# Fitting a nanobody to a GIY-YIG domain-containing protein

A surface that mixes greasy side chains with amides and acids poses an awkward problem: a binder has to cover the hydrocarbon without stranding polar groups away from water. The site on this target, a GIY-YIG domain-containing protein, was of that kind.

Target sequence: MQPAVYILASQRNGTLYIGVTSDLVQRIYQHREHLIEGFTSRYNVTMLVWYELHPTMESAITREKQLKKWNRAWKLQLIEENNVSWQDLWFDII

Starting nanobody: QLQLVESGGGLVQPGGSLRLSCEASGFTSSTNVMYWYRQAPGKQRELVAFILSGGYIKYADSVKGRFTISRDNAKNTVYLQMNSLRPEDTAIYYCAKAEFLNNVPKRYWGKGTPVTVSS

Predicted structure:
């Protein structure tokens, strides 16, 4: 189990999706392969641009709810704090 | 210590088959993604296949239909069955596993097992 909060993007400064998972690598794979019905599949929002590991699912869920309440400018700042070039972090975690 | 040990490589004729094995030890992560990569002389290391903890499998297009990744949880071993081998499959084959260390992804590699496909 690897609790994590993550942000997907369609492209640099594009459409964002915030999620939480107990298995980051598997969940991002599912998004990238369109194995999950919903928003990310419909809008091709599959590039991993940010993630944060947590010791528990409770901590991760709390963080996810917090981030979902943020305005877009705050989310962009969070991404660019450590990923100014908007690289696809999938290739770091795989 | 964390260790990945490949075996099963060798010399084989075009059209032949080989079964590679990778025995993993010392890993404690619940994230159990195992990979096969290969590197031909003078080329970049490339992904051949991986198998996720949930059972999802991905193959490179160049090996799809000819190679099969599988695992034996009782032996902590991942296999790569390679059929219909071609000269362009000649490479050193590496087993790999990604694991987070202090919130940083780290990739562990085996030493590799050479495969030569030649008549």
């Amino acid at each position: 189990m690897q609790p994590a909060v993550y942000i997907l993007a369609s492209q640099r400064n594009g459409t964002l999706y915030i999620g939480v998972t107990s298995d980051l690598v598997q969940r991002i794979y599912q998004h990238r392969e369109h194995l999950i019905e919903g928003f990310t599949s419909r809008y091709n929002v599959t590039m991993l641009v940010w993630y944060e590991l947590h010791p528990t699912m409770e901590s991760a869920i709390t963080r996810e709810k917090q981030l979902k309440k943020w305005n877009r400018a705050w989310k962009l700042q969070l991404i660019e704090e450590n990923n100014v070039s908007w690289q696809d972090l999938w290739f770091d975690i795989i | 210590q964390l260790q990945l040990v490949e075996s099963g490589g060798g010399l084989v004729q075009p059209g032949g088959s080989l079964r590679l094995s990778c025995e993993a030890s010392g890993f404690t992560s619940s994230t159990n993604v195992m990979y096969w990569y290969r590197q031909a002389p003078g080329k970049q290391r490339e992904l051949v296949a991986f198998i996720l903890s949930g059972g999802y499998i991905k193959y490179a297009d160049s090996v799809k239909g000819r190679f099969t990744i599988s695992r034996d949880n009782a032996k902590n071993t991942v296999y790569l069955q390679m059929n219909s081998l071609r000269p362009e499959d000649t490479a050193i084959y590496y087993c790999a596993k990604a694991e987070f260390l202090n919130n940083v992804p780290k990739r562990y590699w085996g030493k590799g097992t050479p495969v030569t496909v030649s008549s």

All structures and binding effects described here were computed, and none was measured. Each mutant was made from the template, meaning the best design so far, and compared with it. Residues are numbered sequentially along each chain, without an antibody numbering scheme.

## 1. N103L

Binder Asn103, in CDR3, became leucine. The starting nanobody had no reliable position on the target, so none of its residues could be assigned partners. N103L pushed predicted binding downward, and the template was kept. The mutant was also poorly placed, leaving no structural explanation for the cost of trading an amide for hydrocarbon.

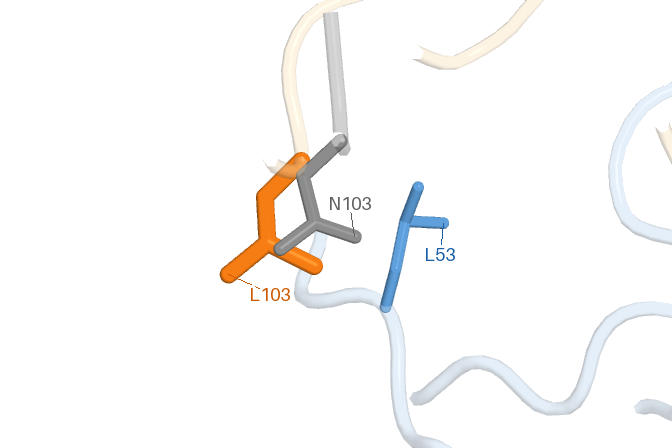
N103L beside target Leu53, with the old side chain gray, the new one orange and the target blue. In every panel, a dashed line is a polar contact in that particular model; the discussion ignores those that don't recur across predictions.

## 2. P105L

Leucine replaced binder Pro105, another CDR3 residue without defined contacts. Once P105L was in place, the nanobody was predicted to bind more loosely, so the mutation was dropped. No dependable pose emerged. Proline restricts the backbone, and its removal may have made the loop floppier.

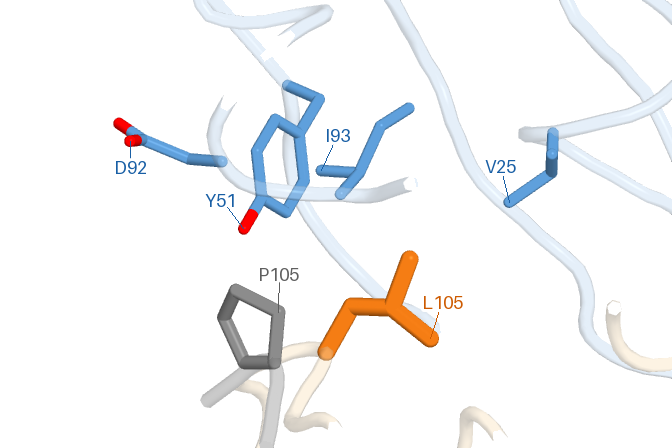
P105L with target Val25, Tyr51, Asp92 and Ile93.

## 3. S30D/T31S/P105K

In the binder's CDR1, Ser30 became aspartate and Thr31 serine, while Pro105 became lysine. None had known partners. Together they rendered the nanobody less sticky in the model and were discarded. With two new charges, a lost methyl group and no settled pose, the cause could not be isolated.

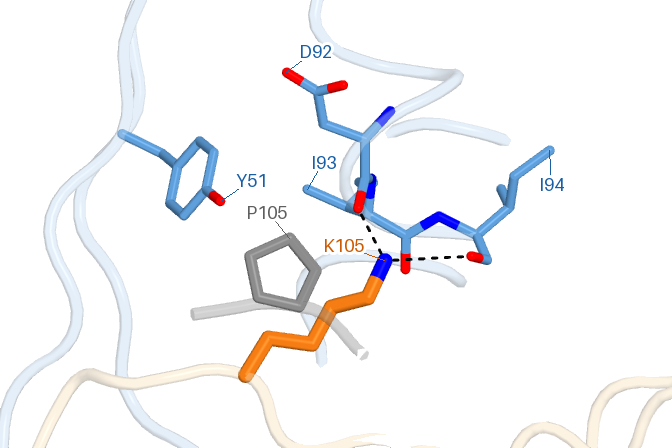
P105K with target Tyr51, Asp92, Ile93 and Ile94.

## 4. S53L/F100K/R107W

Binder Ser53 in CDR2 became leucine, and Phe100 and Arg107 in CDR3 became lysine and tryptophan. Their original contacts were undetermined. This mutant's predicted binding underperformed the template, which stayed. Its placement was uncertain too. CDR3 had effectively exchanged the positions of an aromatic group and a positive charge, but any of the three mutations could have been responsible.

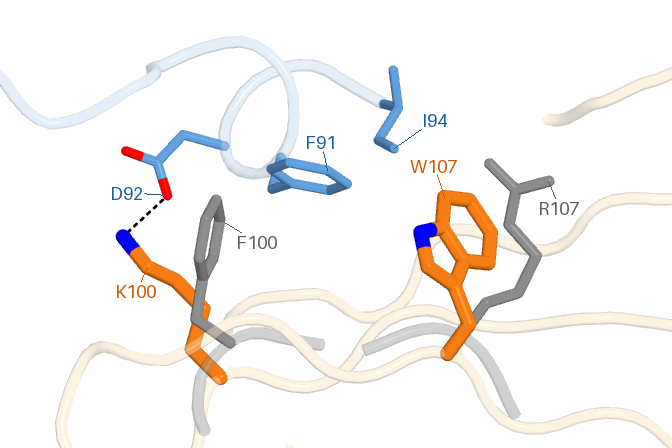
F100K/R107W near target Phe91, Asp92 and Ile94, with the old binder laid onto the new pose.

## 5. R107S

Binder Arg107, its partners unknown, was cut back to serine. R107S drove computed binding downward and was set aside. There were no trustworthy contacts to inspect, although the loss of reach, positive charge or both was a plausible cause.

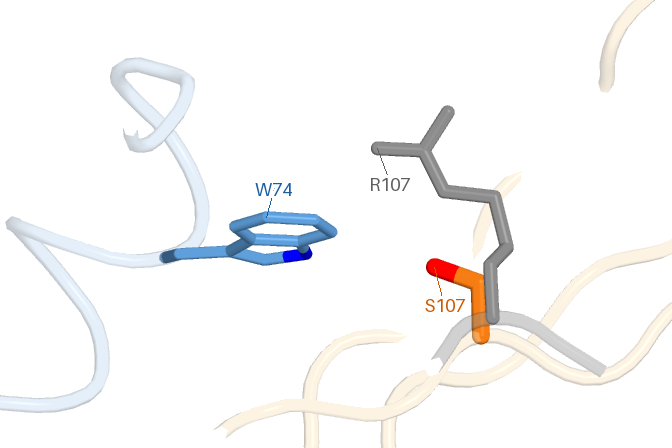
R107S near target Trp74, with the old binder superposed on the new pose.

## 6. I57T/N103L/P105K

Threonine replaced binder Ile57 in CDR2, alongside leucine at 103 and lysine at 105, all positions without assigned contacts. With the three installed, the nanobody was expected to hold the target more loosely, and none was retained. The pose remained unresolved. N103L had already been unfavorable alone, but that did not clear its companions.

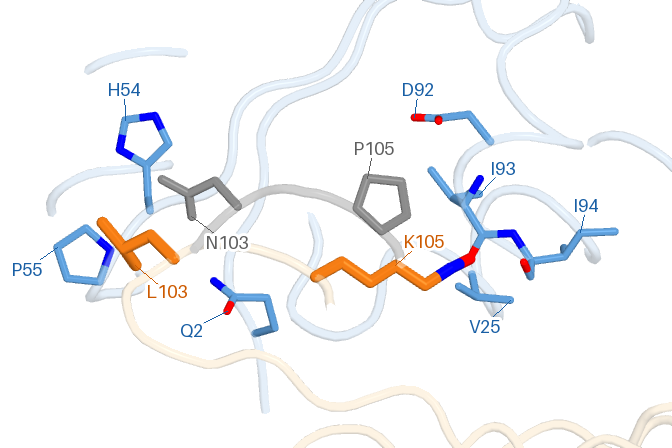
N103L/P105K with target Gln2, Val25, His54, Pro55 and Asp92 through Ile94.

## 7. F100K

Binder Phe100, with no established neighbors on the target, was changed to lysine by itself. In the calculation, F100K left the nanobody less adhesive, so phenylalanine stayed. The mutant could not be placed reliably. Replacing a readily buried ring with a charge that prefers water may have removed useful hydrophobic surface.

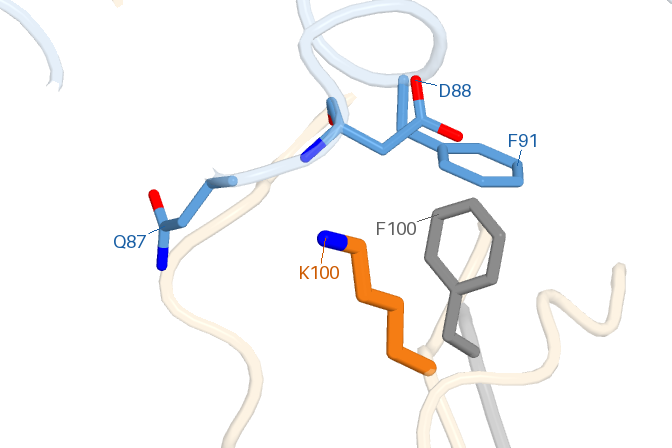
F100K near target Gln87, Asp88 and Phe91, with the old binder overlaid on the new pose.

## 8. F50I

Isoleucine replaced binder Phe50 in CDR2, whose contacts were likewise undefined. The F50I mutant fell short of the template in predicted binding and was not kept. Its pose was doubtful, but since both residues are hydrophobic, the ring's size or flatness may have mattered.

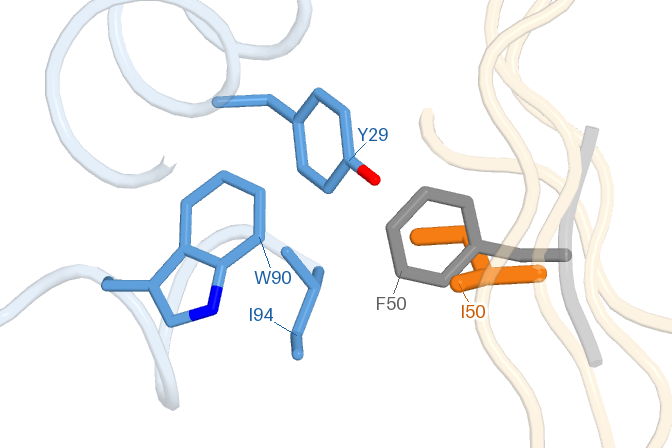
F50I with target Tyr29, Trp90 and Ile94.

## 9. P105K

Binder Pro105, still without identifiable partners, became lysine with no accompanying mutation. P105K moved predicted binding downward, leaving the template unchanged and the pose unsettled. Both a greasy and a charged replacement had now fared worse, which suggested that the loss of proline itself was the trouble.

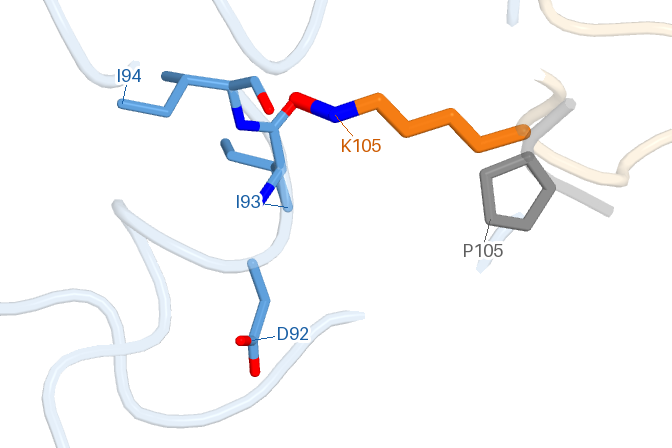
P105K near target Asp92, Ile93 and Ile94, with the old binder laid onto the new pose.

## 10. R107N

Asparagine replaced binder Arg107, whose guanidinium group had no assignable partner. Once R107N was introduced, the modelled grip loosened, and arginine was retained. No credible interface appeared. Like serine, asparagine is short and neutral, so hydrogen-bonding ability alone seemed insufficient here.

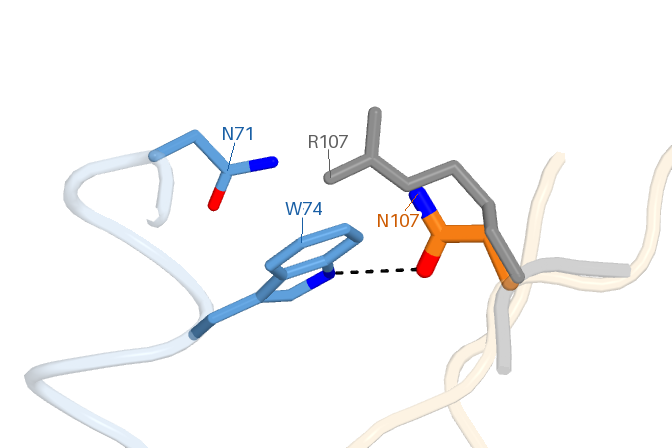
R107N near target Asn71 and Trp74, with the old binder superposed on the new pose.

## 11. P105Y

Binder Pro105, its contacts unknown, was exchanged for tyrosine. P105Y made the nanobody less sticky by prediction and was dropped. The aromatic ring brought no reliable pose. Three very different side chains had given the same result, strengthening the inference that proline helped shape CDR3.

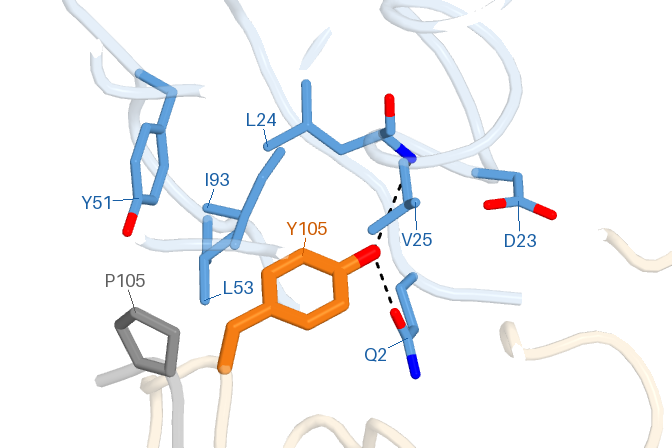
P105Y among target residues including Leu24, Val25, Tyr51, Leu53 and Ile93.

## 12. K58H

Histidine replaced binder Lys58, a CDR2 residue with no defined partner in the template. The K58H mutant trailed the template in computed binding, so lysine stayed. No firm contacts explained this, though histidine is shorter and mostly neutral, and would be a poorer partner for an acidic group.

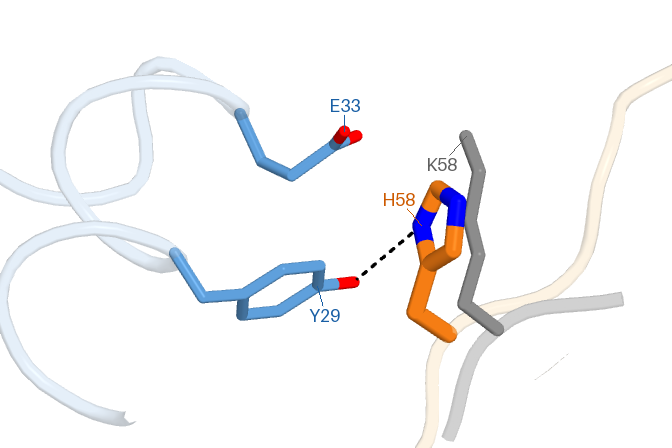
K58H with target Tyr29 and Glu33.

## 13. Y56H

Binder Tyr56 in CDR2, also without assigned contacts, became histidine. Basically, Y56H pushed predicted binding nowhere, and the template stood. The pose was still uncertain. Either one polar ring could stand in for the other, or this position contributed little in that background.

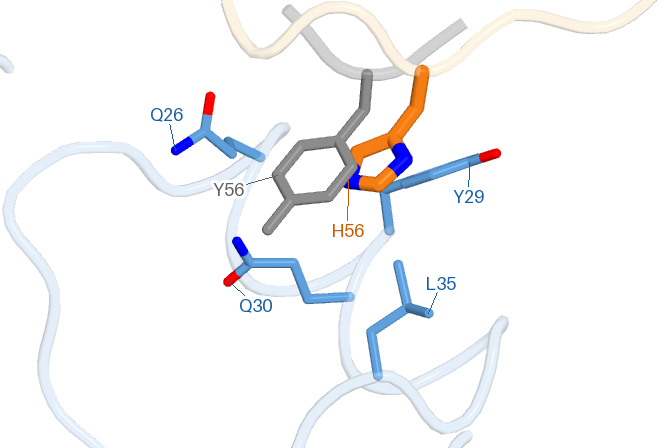
Y56H with target Gln26, Tyr29, Gln30 and Leu35.

## 14. R107K

Binder Arg107, without a dependable contact, became lysine. Once R107K was in place, the nanobody was predicted to bind more tightly, and this mutant became the template.

The complex now had a credible pose, in which Lys107 donated a hydrogen bond to the backbone of target Ile94. That residue ends the target sequence, where a terminal carboxylate and nearby Asp92 should favor a cation. Charge alone could not be the explanation, since arginine carries it too. Lysine's compact ammonium group probably fitted better than the broad guanidinium, while keeping the reach and charge that serine and asparagine lacked.

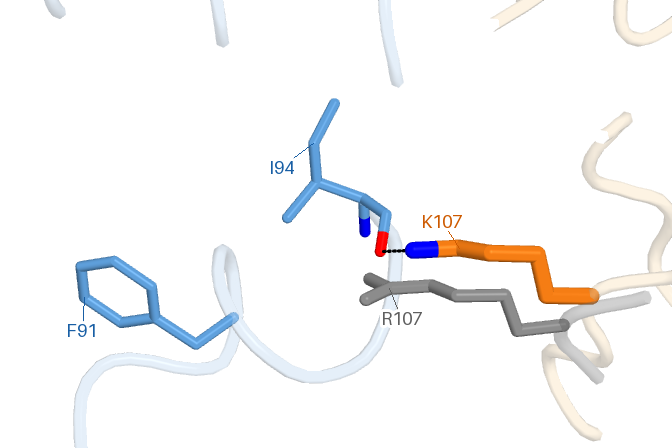
R107K with target Phe91 and Ile94.

## 15. M34E

Glutamate replaced binder Met34, a CDR1 residue that made no persistent contact with the target. In the model, M34E rendered the nanobody stickier, and it was carried forward with R107K.

Glu34 had no consistent target partner either. Next door, however, binder Tyr35 gained a hydrogen bond to the backbone of target Ile94, while binder Phe100 lost its contact with target Gln2. The benefit was presumably indirect, perhaps a shift in how the loops sat, and the contacts did not establish its cause.

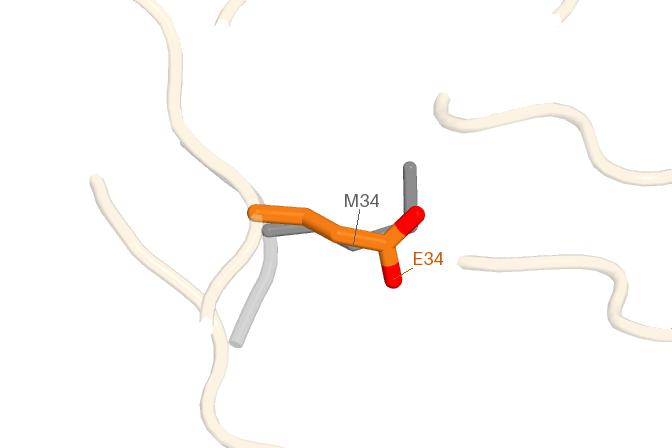
M34E, with no target residue close enough to be drawn.

## 16. K107Y

Binder Lys107, hydrogen-bonded to the backbone of target Ile94, became tyrosine. The K107Y mutant underperformed the template by a wide margin in predicted binding and was rejected.

The nanobody no longer had a well-defined position on the target. Tyrosine can donate a hydrogen bond, but from a rigid, bulky and uncharged side chain. Taken with the other substitutions here, this suggested that the end of the target chain required a small charged tip on a long flexible arm.

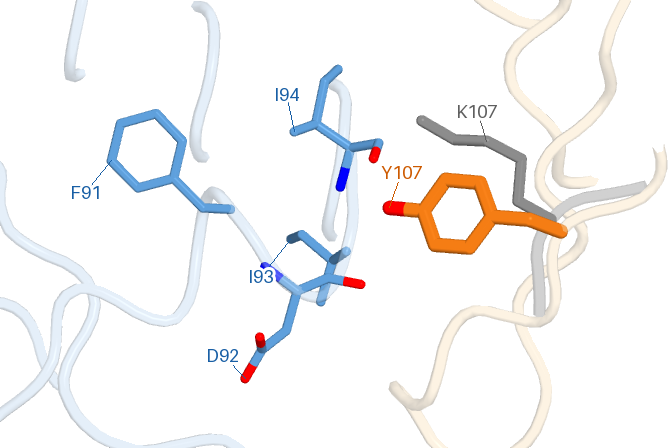
K107Y near target Phe91 through Ile94, with the mutant laid onto the earlier design's pose.

## 17. Y35K

Binder Tyr35 in CDR1, which rested against target Ile94 and hydrogen-bonded to its backbone, became lysine. Y35K pushed predicted binding upward and joined M34E/R107K in the template.

Lys35 preserved both interactions, and the gains appeared elsewhere. Binder Leu52 met target Val25, binder Ala98 closed onto target Ile94, and binder Lys107 added a hydrogen bond to the backbone of target Phe91. Removing the ring may have let the surfaces settle closer, with the new charge possibly helping near the acidic terminus.

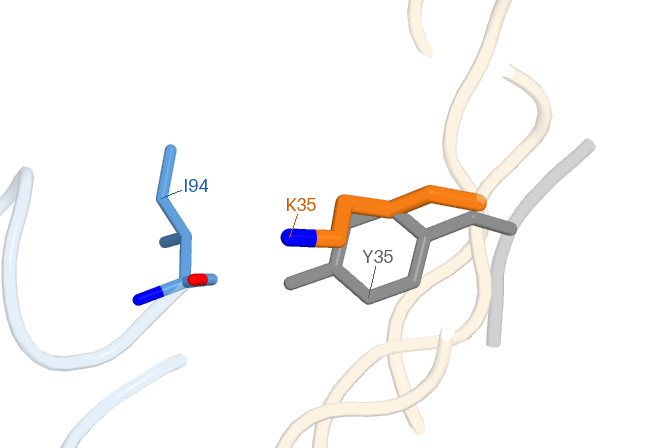
Y35K with target Ile94.

## 18. K35L/Y56T/N103L

Each binder CDR received one mutation. Lys35, which touched target Ile94 and bonded to its backbone, became leucine. Tyr56, which lay against target Gln26, Tyr29, Gln30 and Leu35 and hydrogen-bonded to Gln30, became threonine. Asn103, in contact with target Leu53, became leucine. With all three in place, the nanobody was predicted to bind far more tightly, and this became the template.

Binder Leu35 gave up the hydrogen bond but still covered target Ile94. Thr56 hydrogen-bonded to target Gln26 and stayed against Tyr29, while Leu103 spread across target Leu53, His54 and Pro55. Binder Phe50, Leu52 and Lys58 gained packing against target Trp90, Gln26 and Tyr29, respectively. In exchange, hydrogen bonds from binder Ser53 to target Asp23 and from the binder's Gly54 backbone to target Gln26 disappeared, and binder Phe100 left target Tyr51.

Better hydrophobic fit plausibly outweighed the lost bonds, but no single mutation could be credited. N103L alone had been unfavorable in the starting nanobody, so either its effect depended on the background or its companions compensated for it.

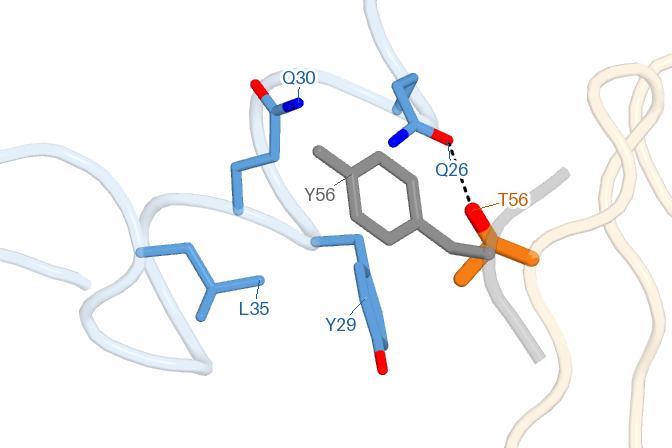
Y56T with target Gln26, Tyr29, Gln30 and Leu35.

## What this target wants from a binder

The best design carried M34E/Y35L/Y56T/N103L/R107K. Its predicted binding was far better than that of the start, and its interface was modelled with confidence.

Final sequence: QLQLVESGGGLVQPGGSLRLSCEASGFTSSTNVELWYRQAPGKQRELVAFILSGGTIKYADSVKGRFTISRDNAKNTVYLQMNSLRPEDTAIYYCAKAEFLNLVPKKYWGKGTPVTVSS

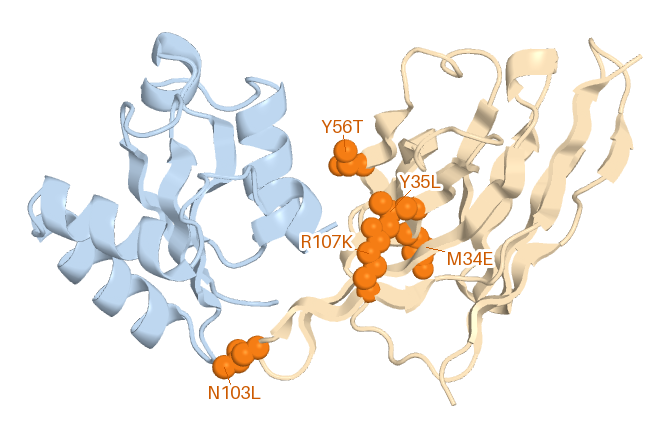
The final complex, with the target pale blue, the binder pale orange and side chains that differ from the start as orange spheres.

The predictions favored surrounding target Ile94 with hydrocarbon from binder Val33, Leu35 and Ala98, while Lys107 hydrogen-bonded to its backbone. Position 107 was demanding: arginine, serine, asparagine and tyrosine were all less favorable than lysine. Position 35 appeared to suit a slimmer side chain than tyrosine, and the best design managed without a hydrogen bond there.

They also favored hydrophobic cover from CDR3, with binder Phe100 against target Gln2, Leu24, Val25, Leu53 and Ile93, and binder Leu103 over target Leu53 through Pro55. Binder Phe50, Leu52, Thr56 and Lys58 gathered around target Tyr29, with Thr56 bonding to target Gln26 and Lys58 forming a salt bridge with target Glu33. The case for binder Leu35, Thr56 and Leu103 rested on their combination.

Away from direct contact, the models preferred glutamate to methionine at binder position 34, and proline to every replacement tried at 105. The changes they argued against were giving up that proline, putting lysine in place of Phe100, removing the ring of Phe50, exchanging Lys58 for histidine and, most strongly, putting tyrosine in place of Lys107.